# Design review: a minibinder against a Bacteroidota thiol-disulfide isomerase

A tryptophan in a loop, just ahead of two closely spaced cysteines, is the landmark of this site. The target is a thiol-disulfide isomerase from Bacteroidota, possibly one domain of the full protein, and the binder is a helical miniprotein of 93 residues.

Target sequence: MKKIIFSTVLLFSLAMAHGQTVFQQAQNEAKQTHKLILLSFSGSDWCVPCIRMHKSFFENPEFKKTADSLLVLVNADFPRNRKNQLDGNIKKQNEALADKYNPQGAFPYTLLLDENGTPLKIWSGMPDEAVEDWIKEIVTVYDKKYRNE

Starting binder: SLEEQYRQKVRLPERARYLEAAGELEAMDLLGEIETVNERILRQARRIEEYNASGADDPEELRRLEEALEILMRRYRELVRELDRVYERYLAQ

A model of the two together, with the target as the first chain:
Amino acid sequence: MKKIIFSTVLLFSLAMAHGQTVFQQAQNEAKQTHKLILLSFSGSDWCVPCIRMHKSFFENPEFKKTADSLLVLVNADFPRNRKNQLDGNIKKQNEALADKYNPQGAFPYTLLLDENGTPLKIWSGMPDEAVEDWIKEIVTVYDKKYRNE
Amino acid sequence: SLEEQYRQKVRLPERARYLEAAGELEAMDLLGEIETVNERILRQARRIEEYNASGADDPEELRRLEEALEILMRRYRELVRELDRVYERYLAQ
Repeated sequence: MKKIIFSTVLLFSLAMAHGQTVFQQAQNEAKQTHKLILLSFSGSDWCVPCIRMHKSFFENPEFKKTADSLLVLVNADFPRNRKNQLDGNIKKQNEALADKYNPQGAFPYTLLLDENGTPLKIWSGMPDEAVEDWIKEIVTVYDKKYRNE
Repeated sequence: SLEEQYRQKVRLPERARYLEAAGELEAMDLLGEIETVNERILRQARRIEEYNASGADDPEELRRLEEALEILMRRYRELVRELDRVYERYLAQ
């Protein structure tokens, strides 16, 4: 066989090995470890309620324990300042996620997804409840999916 | 082009720049949302242009592209109305 055919096969194999998006990697992890995906849309350098949610909810120690056990976290950030711009590939991936999961462009916007990317719960805006009650909601959804409870 | 038509439709009014310069936190949030939505609007307009140029005949795909653009335009108009309310409150101080 000609060298051209061998080179083409190698290039396709390398592209397949390096072609997974962050979200596809999260789906694979969720499948392998029996976790849900928590997909968050944020504007880290302009969105005040997103910044509050990060500090009060995502940085909460009890949430971090829950996330370690039950979740794969995916943050789709949309920074405005030029100094904070993301790598072009990551920006395109975040845009694709927003096209699929955040059609109205809401911020903050948070989804709890199963391993196939099916929405199980959605929070539009910062949740009004205390972080402890928000964590309980997450655990309840997880238990229904994986523990039939 | 359709992308340029929408670029003109979503051009921010001068009062948005005044609010940004004043450091209004509510305006900062709205301008960030508007800018994000505008980028998506322009991308959707470009997708429709590409579909039309391709010679494709998939009415369901065209409908999905047009519906996505309309949802974003509706959101844009909501955000601009909110920006106008912030501006009026700023002037009343």

Every structure and every effect on binding described here comes from computation, not experiment. Each mutant is compared with the baseline, meaning the best design up to that point.

At the start, binder helix 3 runs from the target's Trp46 and Val48, past Arg80 and Phe107, to the target helix bearing Glu95, Ala98 and Asp99. Binder helix 4 rests against the target loop at Gln104.

## The middle of helix 3 and the Gln104 loop

Under Arg40Pro, predicted affinity for the target goes down sharply. The binder's Arg40, on helix 3, hydrogen-bonds to the target backbone at Ala98 and Asn102, lies against Ala98 and Pro103, and forms a salt bridge with Asp99. The mutant cannot be placed reliably on the target. Proline lacks the reach for those contacts and probably distorts the helix too.

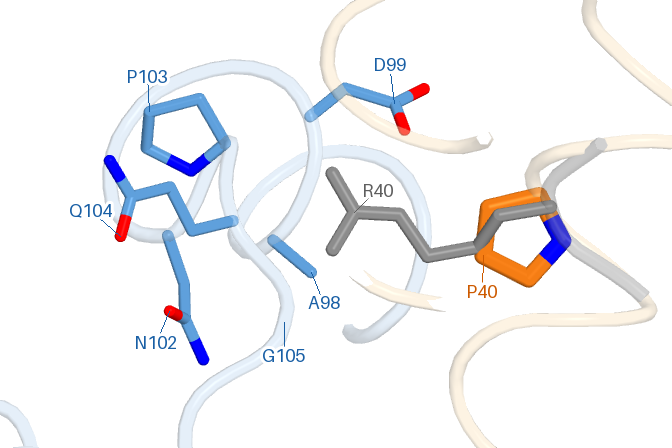
Arg40Pro laid onto the baseline pose, with the old side chain gray, the new one orange, and target residues including Ala98, Asp99 and Asn102 blue. In every panel, a dashed line is a polar contact in that particular model; the text counts only contacts that most of the models share.

With Arg40Gln applied, binding to the target is predicted to be greatly reduced. Glutamine suits a helix and can donate hydrogen bonds, yet no dependable binding mode emerges. Keeping the helix intact seems insufficient, and the smaller side chain may leave too much of arginine's space empty.

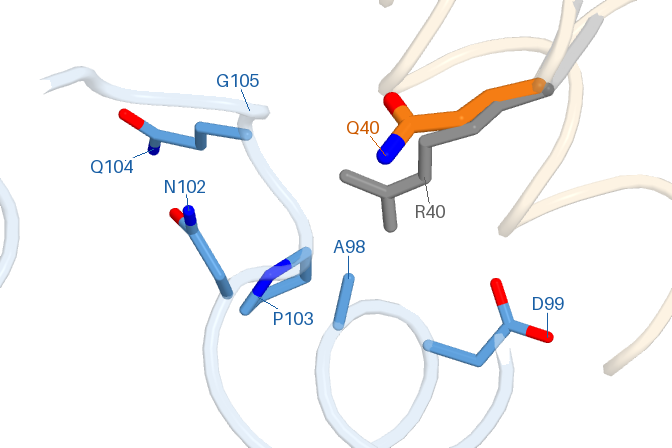
Arg40Gln laid onto the baseline pose, near the target's Ala98, Asp99, Asn102 and Pro103.

When it comes to Arg75Pro, modelled binding gets much worse. The binder's Arg75, on helix 4, leans on the target's Gln104, whereas the mutant has no well-defined position on the target. Besides removing that contact, proline lacks a backbone amide hydrogen and likely disrupts helix 4.

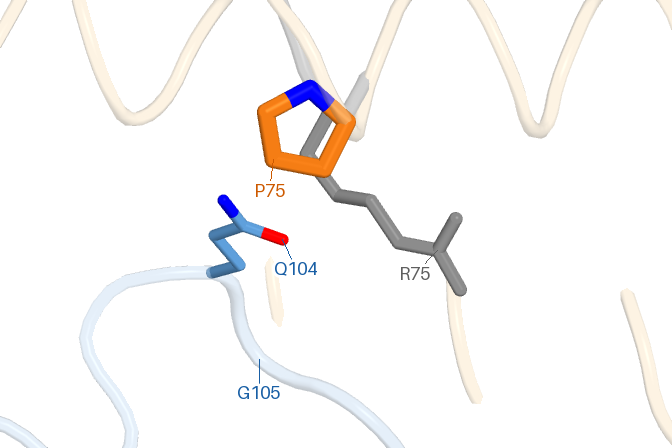
Arg75Pro laid onto the baseline pose, beside the target's Gln104 and Gly105.

The binder is changed by Arg40Asn, and what follows is a severe impairment of predicted binding. The complex is again too uncertain to assign contacts. Asparagine is shorter than glutamine and less favorable in a helix, so it plausibly falls short of the target surface around Ala98 that arginine covers.

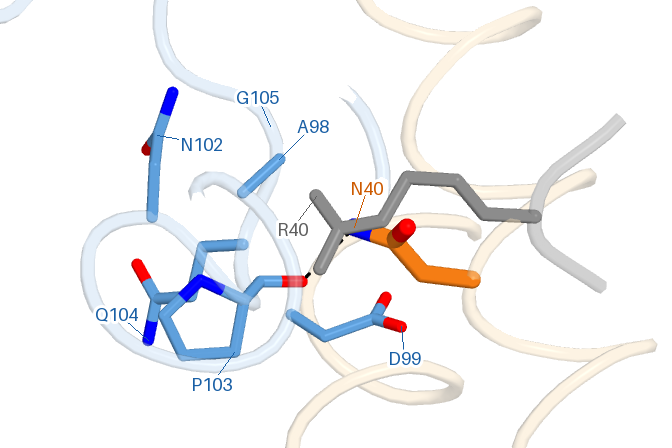
Arg40Asn with the target's Ala98, Asp99 and Asn102 through Gly105.

## Around Trp46 and Pro103

In this binder, Met28Ile does not appreciably alter predicted binding. Met28, early in helix 3, has no consistent contact with the target, and isoleucine only grazes the target's Trp46. Exchanging hydrophobic residues at this edge appears to matter little, and the baseline keeps methionine.

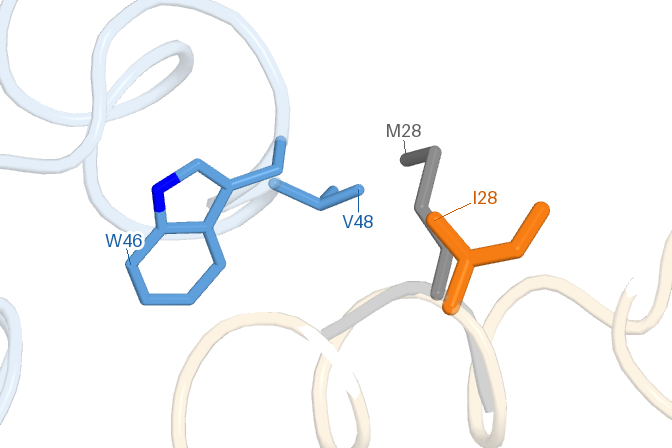
Met28Ile near the target's Trp46 and Val48.

Under Gly32Glu, computed affinity falls steeply. The binder's Gly32, on helix 3, sits just within reach of the target's Trp46 and Arg80, and the mutant yields no trustworthy arrangement. Although glutamate could in principle pair with Arg80, the likelier reading is that the helix passes too close to admit a long, charged side chain.

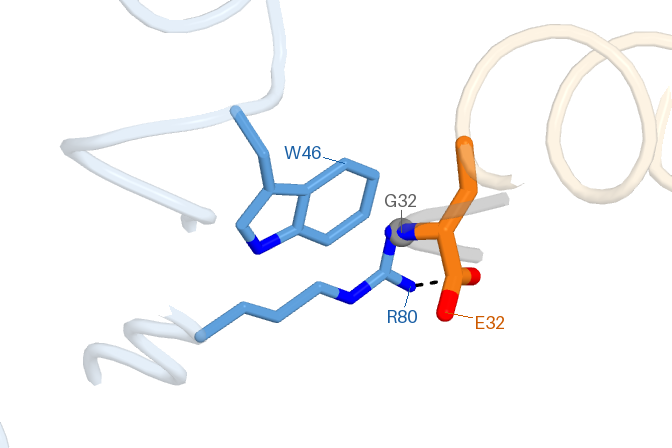
Gly32Glu with the target's Trp46 and Arg80.

With Asp29Glu applied, binding is expected to be reduced. The binder's Asp29, on helix 3, rests against the target's Val48 and hydrogen-bonds to its backbone. With glutamate, the binder's placement becomes uncertain. The charge is unchanged, which suggests that the extra methylene spoils the geometry of a close backbone contact.

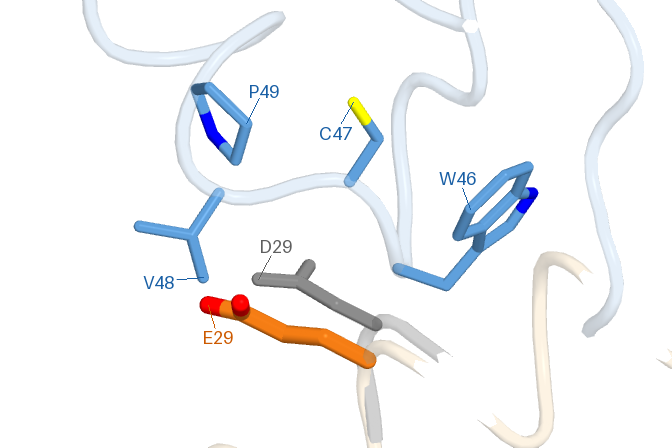
Asp29Glu beside the target's Trp46, Cys47, Val48 and Pro49.

As for Leu72Phe, predicted binding gets far worse. The binder's Leu72, on helix 4, only brushes the target's Pro103, and the mutant gives no reliable complex. So light a contact does not explain the loss, though a rigid ring might disturb how helix 4 sits.

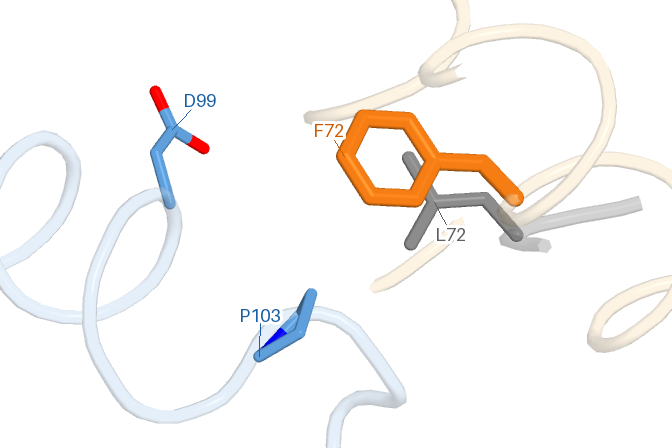
Leu72Phe near the target's Asp99 and Pro103.

The binder is changed by Glu33Met, and a large enhancement of predicted binding follows. Both side chains extend from helix 3 to lie against the target's Trp46. Methionine probably fits better because it covers the indole ring with a flexible, nonpolar chain and buries no charge. Elsewhere, the binder's Arg40 and Arg75 gain hydrogen bonds to the target backbone at Pro103 and Gln104, respectively. This mutant becomes the baseline.

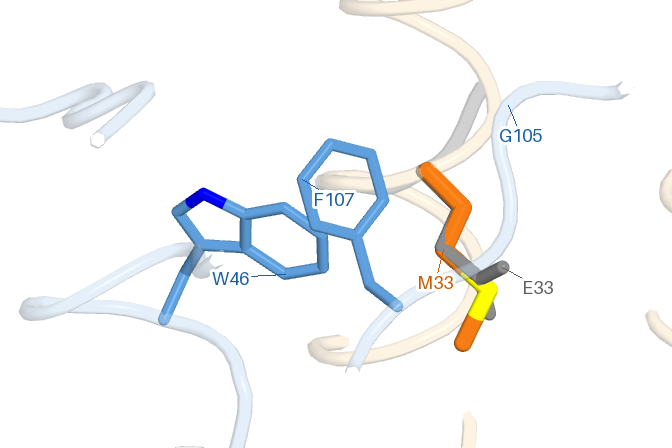
Glu33Met with the target's Trp46, Gly105 and Phe107.

## The Asp99 helix and its neighboring loops

In the Met33 baseline, Arg43Tyr strongly reduces computed binding. The binder's Arg43, on helix 3, lies along the target's Glu95 and forms salt bridges with Glu95 and Asp99, while tyrosine holds no lasting contact. The binder's Thr36 newly meets the target's Phe78, and its Glu39 pairs with the target's Lys91, but these gains do not compensate. The acidic patch appears to favor a positive partner here.

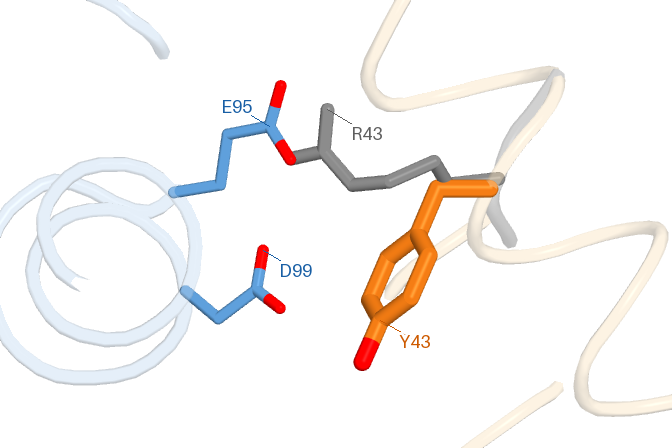
Arg43Tyr opposite the target's Glu95 and Asp99.

Under Leu72Phe, this time alongside Met33, predicted affinity goes down. Where leucine skims the target's Pro103, phenylalanine skims both Pro103 and Asp99, and the binder's neighboring Ile71 loses its packing against the target's Gln104. The ring may nudge helix 4 out of position, which would fit its poor showing in both backgrounds.

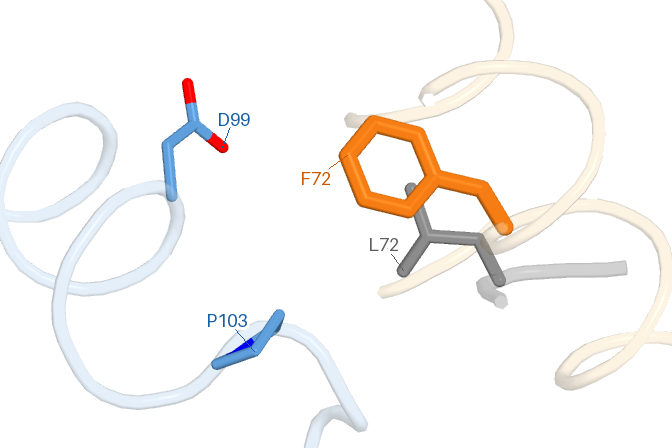
Leu72Phe in the Met33 background, with the target's Asp99 and Pro103.

With Arg40Trp applied, modelled binding is greatly enhanced. Arginine's backbone hydrogen bonds and its salt bridge to the target's Asp99 disappear, and tryptophan instead nestles against the target's Phe78, Ala98, Gly105 and Phe107. Polar contacts form around it: the binder's Glu39 pairs with the target's Lys91, its Gln44 hydrogen-bonds to the target's Asp99, and its Arg75 reaches the target backbone at Gly105.

Position 40 therefore seems to need size and reach more than charge. Arginine can span the polar rim of this region, while the indole appears to fill its aromatic interior. Trp40 joins Met33 in the baseline.

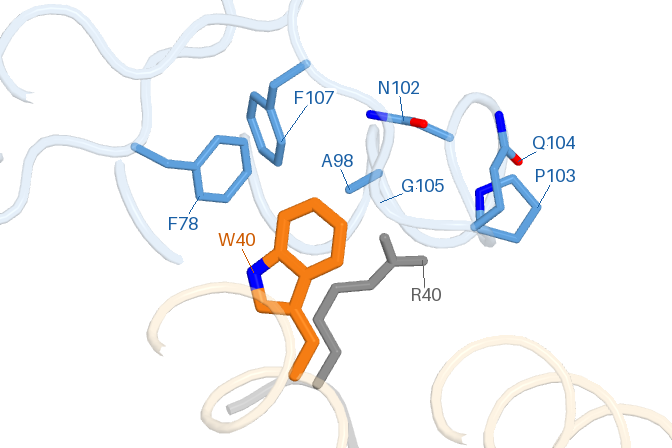
Arg40Trp among target residues including Phe78, Ala98, Gly105 and Phe107.

When it comes to Trp40Ile, predicted binding gets much worse. The tryptophan's packing against the target's phenylalanines gives way to a complex with no settled geometry. Hydrophobicity alone is apparently insufficient, and the short, branched isoleucine probably shares the limited reach of glutamine and asparagine.

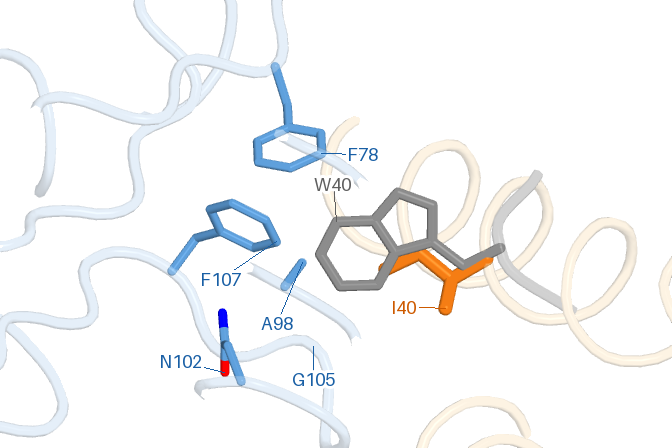
Trp40Ile with the target's Phe78, Ala98, Asn102, Gly105 and Phe107.

## The ends of helix 3

The binder is changed by Asp29Thr, and the predicted result is stronger binding. Threonine keeps aspartate's hydrogen bond to the target backbone at Val48, adds one to the backbone of Trp46, and sits against Cys47. Its short side chain carries a hydroxyl that can both donate and accept, which may suit this stretch of backbone better than either carboxylate. The binder's Met28, Met33 and Arg75 also gain packing against the target's Trp46, Phe107 and Gln104, respectively. Thr29 is carried forward.

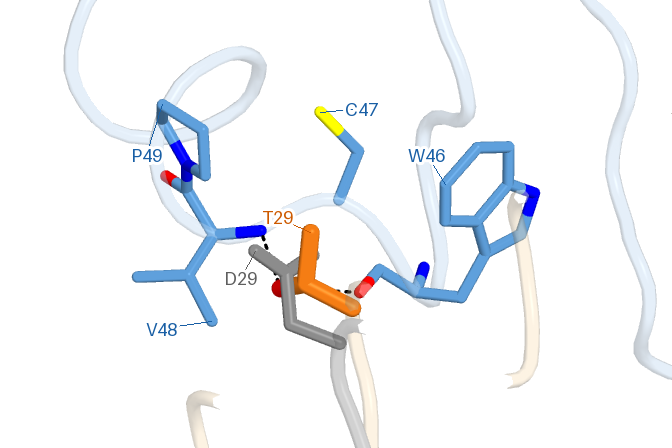
Asp29Thr beside the target's Trp46, Cys47, Val48 and Pro49.

In this binder, Glu49Asp leaves computed binding essentially unaltered. Position 49 lies toward the far end of helix 3, where neither side chain keeps contact with the target. Shortening it while preserving its charge presumably changes little at the interface, and the baseline retains glutamate.

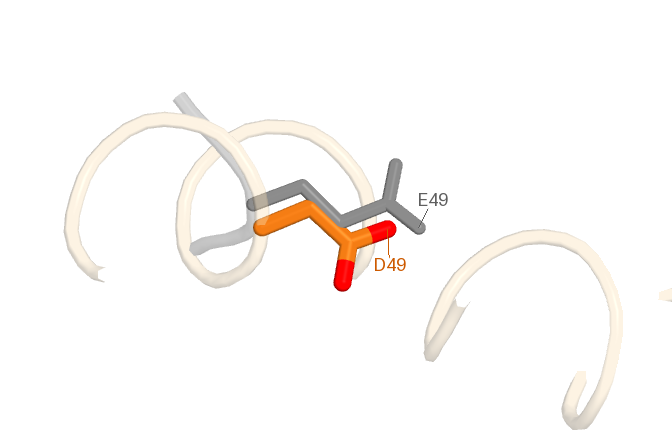
Glu49Asp, with no target residue close enough to be drawn.

## The interface as a whole

The best design combines Asp29Thr, Glu33Met and Arg40Trp. It is predicted to bind far better than the starting binder, and its interface is modelled with confidence.

Final binder: SLEEQYRQKVRLPERARYLEAAGELEAMTLLGMIETVNEWILRQARRIEEYNASGADDPEELRRLEEALEILMRRYRELVRELDRVYERYLAQ

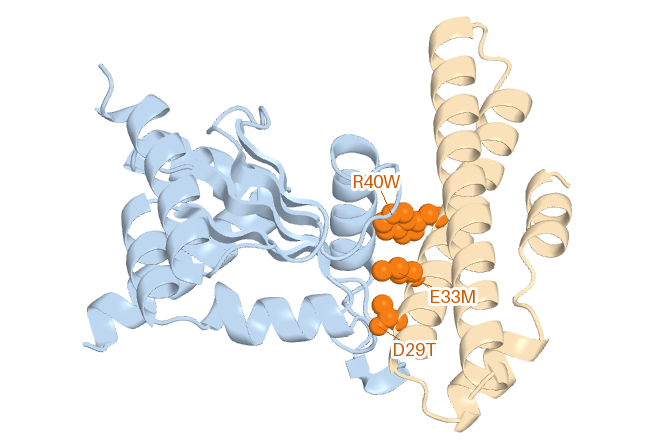
The whole final complex, with the target pale blue, the binder pale orange, and the substituted side chains Thr29, Met33 and Trp40 as orange spheres.

The predictions favor a binder that lays one helix across the target's aromatic residues. At binder position 40 they prefer a large aromatic side chain, with tryptophan reaching the target's Phe78 and Phe107. At position 33 they prefer nonpolar methionine against the target's Trp46 and Phe107, and at position 29 a small hydrogen-bonding residue, threonine, beside the target backbone from Trp46 to Val48.

Polar contacts frame this center. The models favor a positive side chain at binder position 43, facing the target's Glu95 and Asp99, and the binder's Gln44 and Arg47 also engage Asp99. The binder's Glu20 and Glu35 pair with the target's Arg80, and its Glu39 with the target's Lys91, albeit close to the like-charged Glu95. Of these binder positions, only 43 is tested by substitution. On helix 4, the binder's Ile71 and Arg75 hold the target's Gln104 loop.

The predictions disfavor proline at binder positions 40 and 75, smaller side chains at 40, and tyrosine in place of Arg43. They also argue against added bulk where space appears limited: glutamate at 29 or 32, and phenylalanine at 72.